The target was a hemerythrin-like domain-containing protein from Acidobacteriota.

Target sequence: MEFVEWTEKYTVGNPLIDAYHHIFFQMVTEFRRAMAEEQPPPMEDRIEFLVDYTLMHFDSEERWMAKVGYPDLEAHKEVHQNFRERMKELQRRYKHEPGSVTAEEVLYLVQDWFGHHILGTDMEFKGYGNPG

Starting minibinder sequence: MEYFFEFLLSFLEFLKKYFLKQGGDSDEFEKVFKKLKKKFKKEYNELMKKAKKNGGEDKRDVYSELRKLIRKTIEELFEEIFEAIEEEKQ

Predicted complex (target, then binder):
């Protein structure tokens, strides 16, 4: 599995959204570091928070897009809904089907899906409606 | 449980640095940051006091309340930052 770190290619130009994106990658890095410790902490609460953080980010994006009248808001919400469903199912597997997926696999899959979402759908609003 | 507190402080600090890097008004953002940090610390301490009273057995309830508090704080920050930006444009 190849983890990535945040780089400027993920920047969309909205300060709060960019902060959400940047800190997401930092959380993945920090959770992986915790897993590599001599006595790793239990990861269930961290994974639960990572998923919830992503959902909060989607809600904040949608609220901002509604506020500025982004014309493709409904299409963007549908993409978010698909990710919400995928992330919740992955979290369910980790919590309720022990051994079906590892904490590292969860971190990777969530990061991979999130990164593709940023570089694809989020880039469509790059620079749109930012107050100057 | 300390992780959620540290996360929110790190989020606020990162957003402060990011906003300043984009040419934002340092004094205005510092005011927003200090206000929200103070408010969050107060509400966090009240939540932890309530959790101690329950003997810590309701960890899931405490985590749920912490997530709500973090969401609320981030949403307030978002609104305050937008208001600060609009005032600078005037």
């Amino acid at each position: 599995m190849e983890f990535v770190e945040w780089t400027e290619k993920y920047t969309v130009g909205n300060p709060l959204i960019d902060a959400y994106h940047h800190i997401f990658f930092q959380m993945v890095t920090e959770f992986r570091r915790a897993m590599a410790e001599e006595q790793p902490p239990p990861m269930e609460d961290r994974i639960e928070f990572l998923v919830d953080y992503t959902l909060m980010h989607f809600d904040s994006e949608e609220r901002w897009m509604a506020k500025v009248g982004y014309p493709d808001l409904e299409a963007h919400k549908e993409v978010h809904q698909n990710f919400r469903e995928r992330m919740k199912e992955l979290q369910r597997r980790y919590k309720h089907e022990p051994g079906s997926v590892t904490a590292e696999e969860v971190l990777y899959l969530v990061q991979d899906w999130f990164g593709h979402h940023i570089l694809g759908t989020d880039m469509e609003f790059k620079g749109y409606g930012n107050p100057g | 449980m300390e992780y959620f507190f540290e996360f929110l402080l790190s989020f606020l600090e990162f957003l402060k640095k990011y906003f300043l890097k984009q040419g934002g008004d340092s004094d205005e953002f510092e005011k927003v940051f200090k206000k929200l940090k103070k408010k969050f610390k107060k509400e966090y301490n009240e939540l932890m006091k309530k959790a101690k009273k329950n003997g810590g057995e309701d960890k899931r309830d405490v985590y749920s309340e912490l997530r709500k508090l973090i969401r609320k704080t981030i949403e307030e920050l978002f609104e305050e930052i937008f208001e600060a930006i609009e005032e600078e444009k005037q």

All structures and binding outcomes here came from computed predictions, not measurements.

The starting design served as the first template, the best design so far, on which variants were built. The first variant had alanine in place of Phe11, serine in place of Arg60 and glutamate in place of Arg67. Phe11 had packed against target Ile23 and Tyr53, Arg67 had formed salt bridges with target Glu48 and Asp52, and Arg60 had made no steady contact. The predicted interaction was weaker than the template's. No reliable pose emerged, though lost aromatic packing and an acid facing acids were plausible causes.

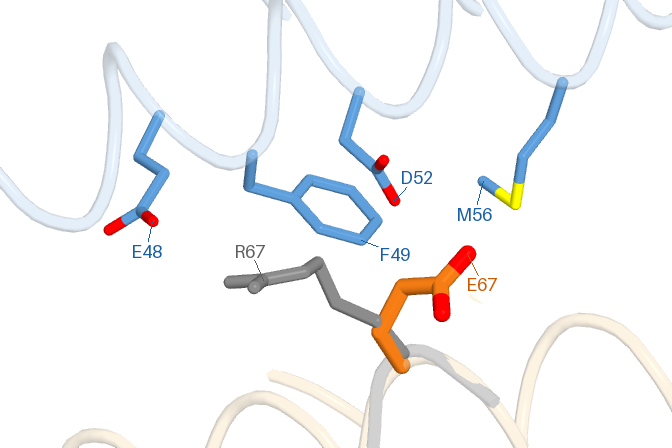
Glutamate in place of Arg67, overlaid on the template's pose near target Glu48 and Asp52, with the old side chain gray, the new one orange and target residues blue. Only one of the repeated predictions is pictured each time, with dashes for its possible hydrogen bonds; the discussion ignores those that don't recur across predictions.

Next came tryptophan in place of Phe14, which had touched target Ile23, and leucine in place of Arg71, which had touched target Met56. Predicted engagement improved greatly, and this variant became the template. In a shifted pose, Trp14 covered target Ala19, His22 and Ile23 and hydrogen-bonded to His22, while Leu71 lay against target Phe49, Asp52, Tyr53 and Met56. Binder Tyr3 and Tyr18 also joined the interface. The broader ring and the uncharged leucine probably buried more nonpolar surface, but their shares could not be separated.

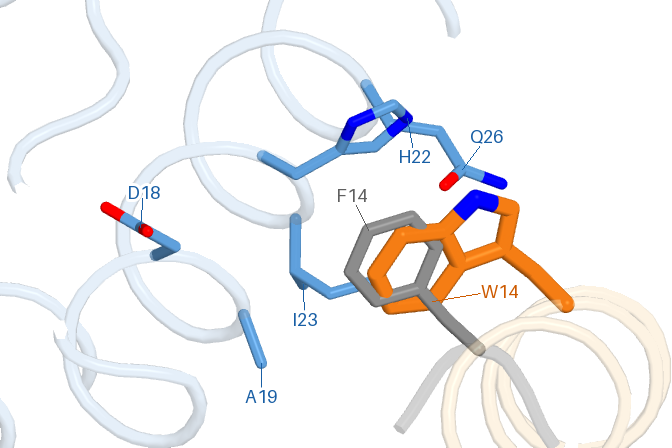
Tryptophan in place of Phe14, near target Ala19, His22 and Ile23.

Glutamine in place of Tyr3, leucine in place of Phe4 and valine in place of Phe78 were tried together. The old rings had rested on target Arg46, on Phe49, and on Leu16, Ala19 and Tyr20, respectively. The prediction was a loss of binding. Gln3 added a hydrogen bond to target Glu37, but Leu4 only grazed the target and Val78 no longer reached Ala19, suggesting that the smaller side chains left too little packing.

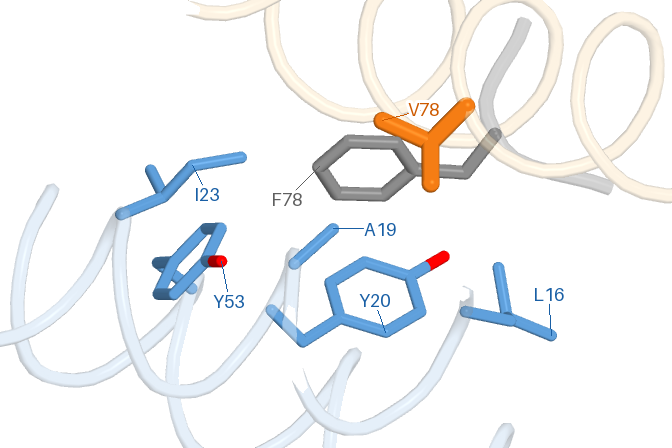
Valine in place of Phe78, near target Leu16, Ala19 and Tyr20.

Another variant had histidine in place of Phe11, tyrosine in place of Arg67 and tyrosine in place of Phe82. Phe11 had touched target Ile23, Arg67 the acidic pair Glu48 and Asp52, and Phe82 target Pro15, Leu16 and Ala19. The modelled interface bound far worse. Tyr67 hydrogen-bonded to the pair but could not form salt bridges, His11 added target Gln26, and Tyr82 traded Ala19 for Trp64. Binder Trp14 also left target Ile23, so both charge pairing and packing may have suffered.

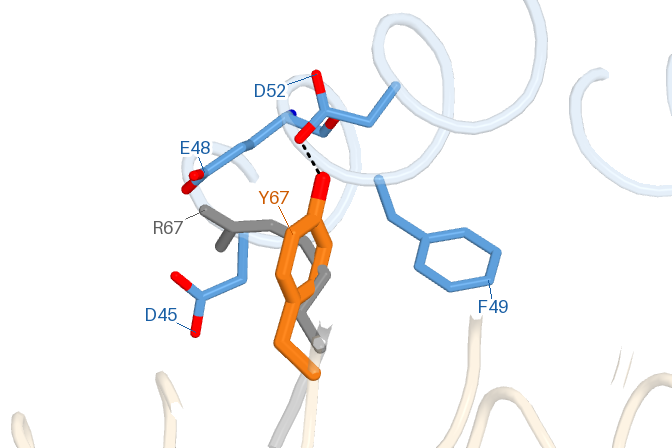
Tyrosine in place of Arg67, near target Glu48, Phe49 and Asp52.

Methionine in place of Tyr3, which had lain on target Arg46, was combined with valine in place of Leu71, which had sat among target Phe49, Asp52, Tyr53 and Met56. Much of the predicted affinity was lost. With no dependable pose, the cause stayed uncertain. Valine is shorter than leucine and less favorable in a helix, and may have underfilled that patch.

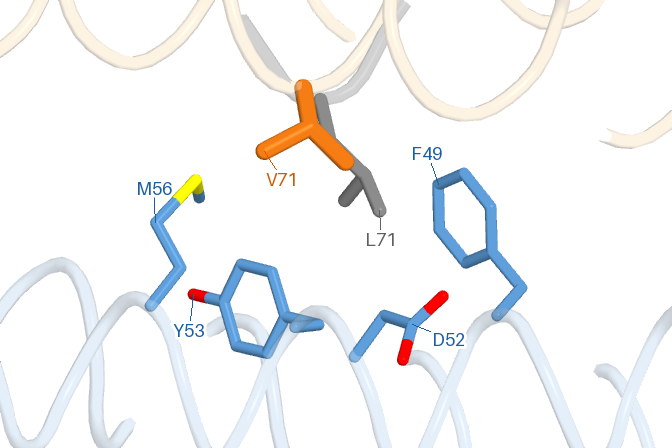
Valine in place of Leu71, overlaid on the template's pose near target Phe49, Tyr53 and Met56.

Leucine went in place of Glu75 and tryptophan in place of Phe78. Glu75 had packed on target Met56 and paired with Arg63, and Phe78 had covered target Leu16, Ala19 and Tyr20. These substitutions were predicted to make a much poorer binder. Leu75 touched Tyr20 and Met56 without the salt bridge, and Trp78 kept the old ring's partners. Binder Trp14 and Tyr18 lost contacts, hinting that the added bulk displaced the first helix.

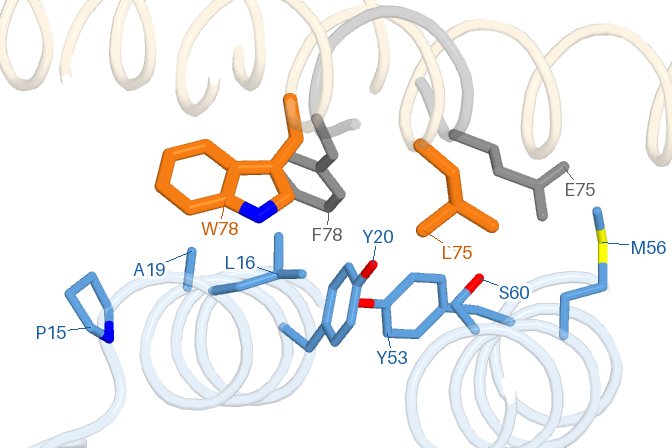
Tryptophan in place of Phe78 and leucine in place of Glu75, near target Leu16, Tyr20 and Met56.

The following variant carried histidine in place of both Trp14 and Tyr18, and isoleucine in place of Phe78. Trp14 had spanned target Ala19, His22 and Ile23, Tyr18 had touched Ala19 and hydrogen-bonded to the target's Pro15 backbone, and Phe78 had covered target Leu16, Ala19 and Tyr20. The computed interaction was far weaker than the template's. His14 touched only target Gln26, Ile78 kept only Tyr20, and His18 packed on Ala19 and hydrogen-bonded to His22. The smaller residues probably covered this largely nonpolar stretch poorly.

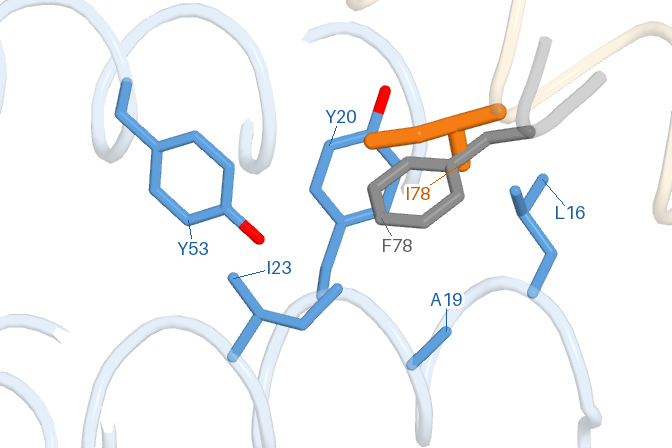
Isoleucine in place of Phe78, near target Leu16, Ala19 and Tyr20.

Lysine in place of Phe11, leucine in place of Phe78 and histidine in place of Phe82 came next. Phe11 had touched target Ile23, while the other rings had shared target Leu16 and Ala19, with Phe78 also on Tyr20 and Phe82 on Pro15. Predicted engagement improved, and all three substitutions passed into the new template. Lys11 still packed on Ile23 and added a hydrogen bond to target Gln26 and a salt bridge to Glu30. Leu78 and His82 released Ala19 but kept their other partners. Lysine's greasy stem and charged tip seemed suited to a site where nonpolar surface met polar residues, although its effect was not isolated.

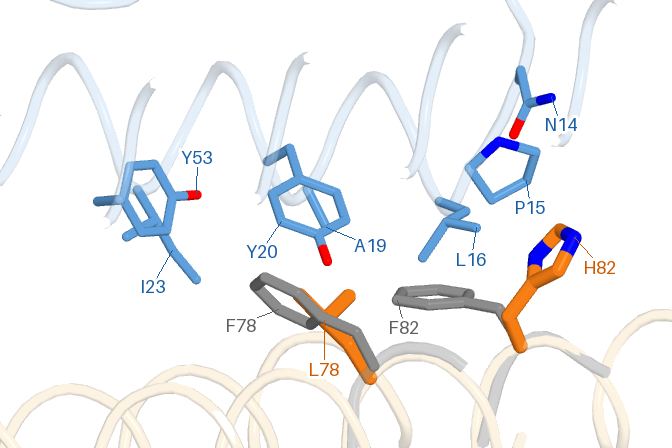
Leucine in place of Phe78 and histidine in place of Phe82, near target Pro15, Leu16 and Tyr20.

Leucine in place of Phe4 was accompanied by alanine in place of Gly23 and valine in place of Ala84. Only Phe4 had steadily touched the target, at Asp45 and Phe49. The prediction was essentially no change in binding, and the template was kept. Leu4 still packed on Phe49, apparently enough here, and the other two stayed out of the interface. Binder Tyr18 lost its hydrogen bond to target Pro15, suggesting that this bond was dispensable.

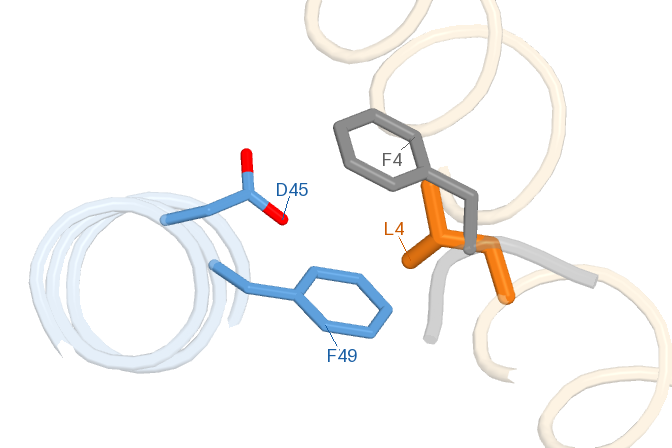
Leucine in place of Phe4, near target Asp45 and Phe49.

Leucine in place of Phe4 was then paired with methionine in place of both Lys11 and Glu75. Phe4 had touched target Asp45 and Phe49, Lys11 target Ile23, Gln26 and Glu30, and Glu75 target Met56 and Arg63. The modelled interface bound much worse. Met11 merely brushed Ile23 and Gln26, while Met75 packed on target Tyr20, Tyr53 and Met56. Since Leu4 had been tolerated before, the methionines, each removing a salt bridge, were the likelier cause.

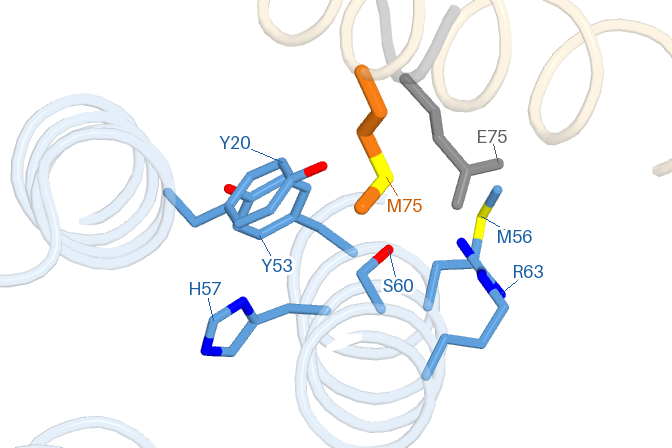
Methionine in place of Glu75, near target Tyr20, Tyr53, Met56 and Arg63.

A further variant had alanine in place of Tyr3, leucine in place of Phe7 and arginine in place of Glu75. Tyr3 had packed on target Asp45, Arg46 and Phe49, Phe7 on target Met27 and Phe49, and Glu75 had engaged target Met56 and Arg63. Predicted affinity fell sharply. The pose shifted, with Ala3 off the target, Leu7 on target Glu30 and Arg75 keeping only Met56. Binder Lys11 and Trp14 both left target Ile23, so removing two rings from Phe49 may have unseated the first helix.

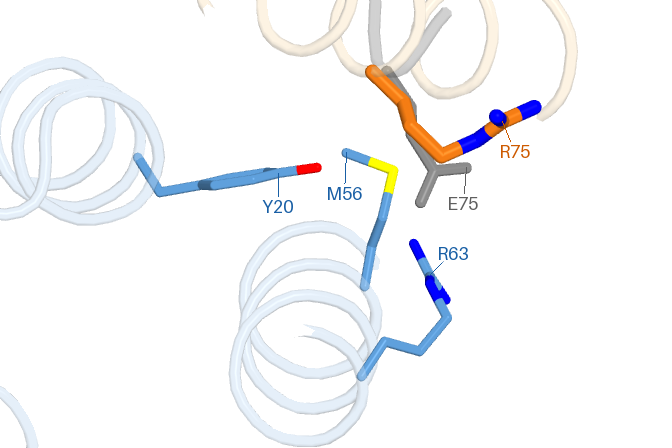
Arginine in place of Glu75, near target Tyr20, Met56 and Arg63.

Alanine in place of Leu15, glutamate in place of Arg67 and glutamine in place of Glu86 followed. Leu15 had touched target Ile23, Arg67 had bridged target Glu48 and Asp52, and Glu86 had no steady partner. The result was predicted to be a poorer binder. Ala15 lost its contact, Gln86 made none, and Glu67 put negative charge beside both acids. Repulsion probably contributed, along with the lost packing.

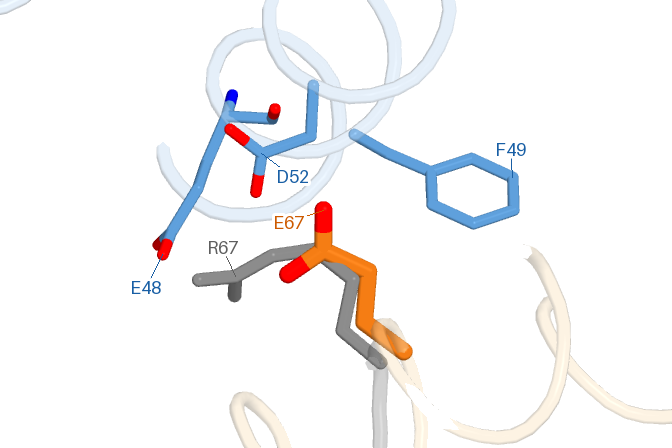
Glutamate in place of Arg67, near target Glu48, Phe49 and Asp52.

Valine in place of Leu8, which had no steady target contact, was tried with arginine in place of Glu75, the partner of target Met56 and Arg63. The computed interaction was weaker than the template's. Arg75 stayed on Met56 but brought its positive charge close to Arg63. That repulsion was a likely cause, though Val8, still out of contact, could have altered the binder's own packing.

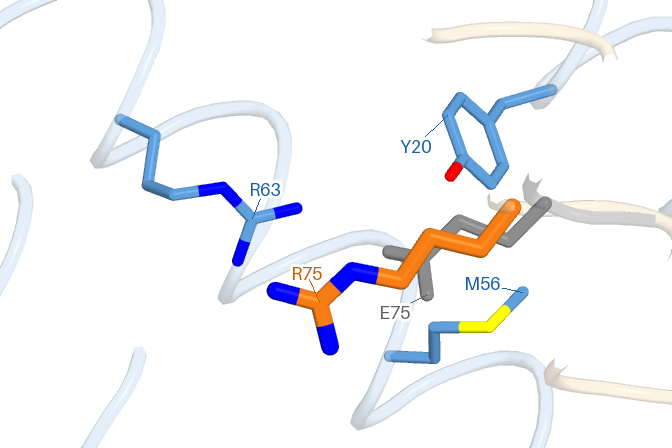
Arginine in place of Glu75, near target Met56 and Arg63.

Arginine went in place of Leu71, and glycine in place of Glu86. Leu71 had packed on target Phe49, Asp52, Tyr53 and Met56, whereas Glu86 had lacked a steady contact. The prediction was a large loss of binding. Arg71 touched only Met56, as in the starting design, and Gly86 remained out of contact. This suggested that the patch favored a compact hydrophobic residue over a long charged one, although glycine may also have loosened the helix.

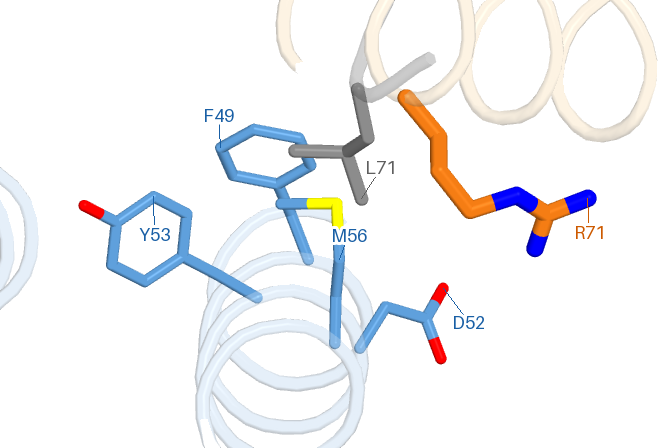
Arginine in place of Leu71, near target Phe49, Asp52, Tyr53 and Met56.

Glutamine in place of Tyr3, histidine in place of Phe4 and lysine in place of Arg67 were combined. Both rings had packed on target Asp45 and Phe49, Tyr3 also on Arg46, and Arg67 had paired with target Glu48 and Asp52. The modelled interface bound far worse. Lys67 preserved both salt bridges, but Gln3 only hydrogen-bonded to Arg46 and His4 had no steady contact. Lost hydrophobic cover on Phe49 seemed the better explanation.

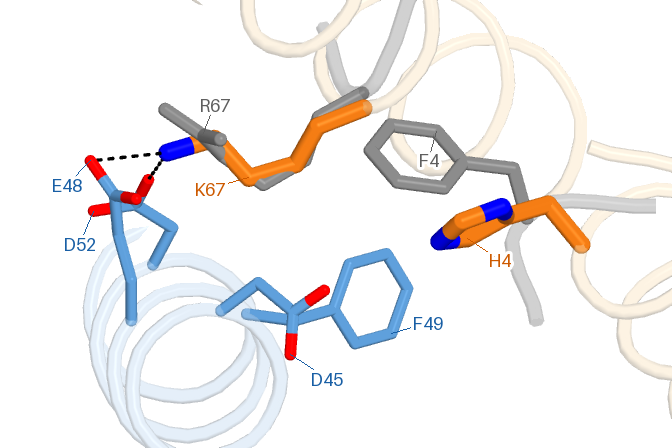
Lysine in place of Arg67 and histidine in place of Phe4, near target Asp45, Glu48, Phe49 and Asp52.

Lysine in place of Arg67 also appeared with glutamate in place of Tyr18 and leucine in place of Glu79. Arg67 had bridged target Glu48 and Asp52, Tyr18 had engaged target Pro15 and Ala19, and Glu79 had paired with target Arg63. Some predicted affinity was lost. Lys67 now paired with target Asp45 and Glu48, Glu18 made no steady contact, and Leu79 exchanged its salt bridge for packing on target Leu16. Any of these could have contributed.

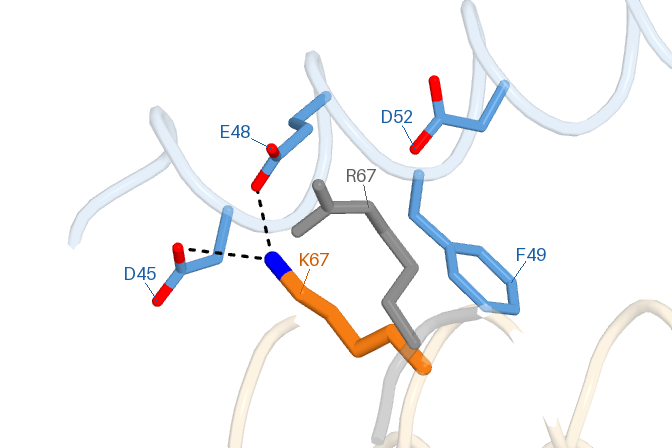
Lysine in place of Arg67, near target Asp45, Glu48 and Asp52.

Another variant had alanine in place of Tyr3, glutamine in place of Glu75 and alanine in place of Lys89. Tyr3 had lain on target Asp45, Arg46 and Phe49, Glu75 had engaged target Met56 and Arg63, and Lys89 had no steady partner. It was predicted to be a poorer binder than the template. Ala3 only skimmed Arg46, Gln75 kept Met56 and hydrogen-bonded to target Ser60, and Ala89 touched target Pro131. The missing tyrosine ring was a plausible cause.

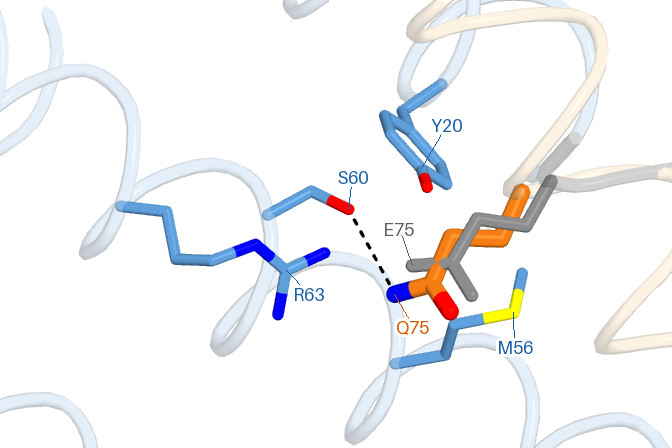
Glutamine in place of Glu75, near target Met56, Ser60 and Arg63.

Glutamine went in place of both Arg60, which had grazed target Lys95, and Glu75, which had touched target Met56 and Arg63. The computed interaction roughly matched that of the template, which was retained. Gln60 also grazed Lys95, and Gln75 again kept Met56 and hydrogen-bonded to target Ser60. The salt bridge from position 75 thus appeared replaceable, pointing toward Ala3 as the source of the previous variant's loss.

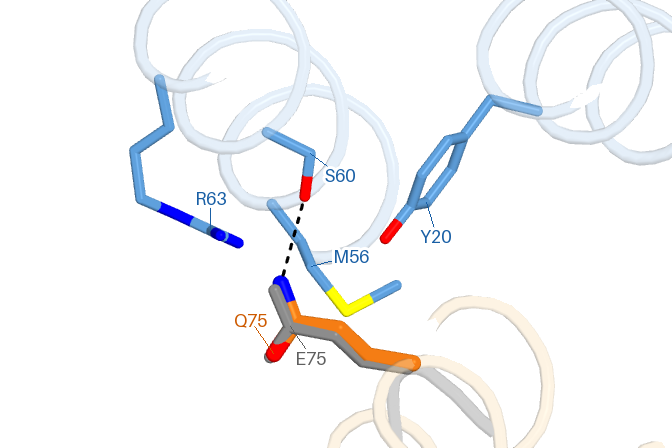
Glutamine in place of Glu75, alongside target Tyr20, Met56, Ser60 and Arg63.

Alanine in place of Tyr3 was combined with glutamine in place of Tyr18. Tyr3 had packed on target Asp45, Arg46 and Phe49, and Tyr18 had engaged target Pro15 and Ala19. Predicted engagement was greatly reduced. Neither new residue held a contact, and in the shifted pose binder Phe7 left target Phe49 and binder Lys11 left target Ile23. The tyrosines had probably anchored opposite ends of the first helix's binding face.

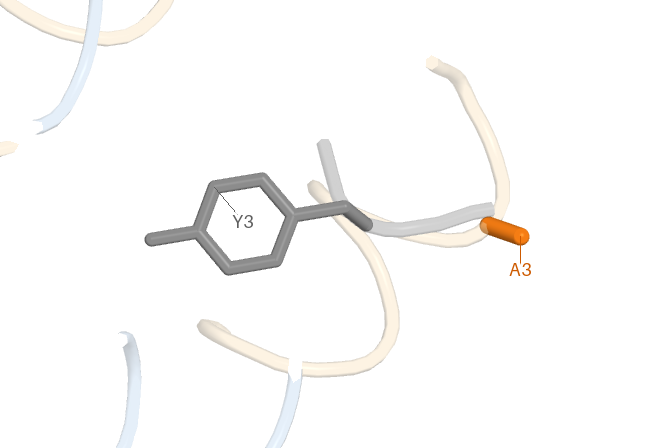
Alanine in place of Tyr3, with the template overlaid on the new pose and no target residue close enough to draw.

The best design overall carried Lys11, Trp14, Leu71, Leu78 and His82. It was predicted to bind far better than the starting design, with a confidently modelled interface.

Final sequence: MEYFFEFLLSKLEWLKKYFLKQGGDSDEFEKVFKKLKKKFKKEYNELMKKAKKNGGEDKRDVYSELRKLILKTIEELLEEIHEAIEEEKQ

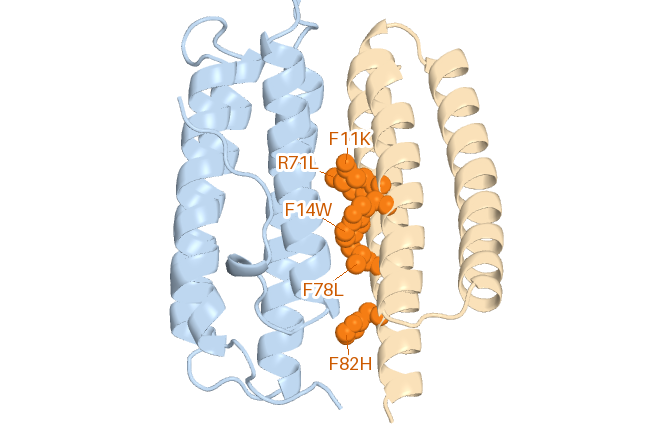
The final complex, with the target pale blue, the binder pale orange and side chains that differ from the start as orange spheres.

The predictions favored a binder whose first and third helices covered the target's exposed hydrophobic residues, though substitutions always came in groups and individual roles remained inferences. Around target Phe49, they favored aromatic rings at binder positions 3 and 7, phenylalanine or leucine at 4, the untested Ile70, and leucine at 71, which also reached target Tyr53 and Met56. Along the target's Pro15 to Ile23 stretch, they favored Trp14, Leu15, Tyr18, Leu78 and His82 on the binder.

Around these patches, the predictions favored complementary polar groups: binder Lys11 toward target Gln26 and Glu30, binder Arg67 toward target Glu48 and Asp52, binder Glu79 toward target Arg63, and glutamate or glutamine at binder position 75. They disfavored like charges at binder positions 67 and 75, smaller or nonaromatic replacements for Tyr3, smaller polar ones for Trp14 and Tyr18, and valine or arginine at 71. Extra hydrophobicity was no general remedy, since variants with leucine or methionine at 75, or tryptophan at 78, were all predicted to bind much worse.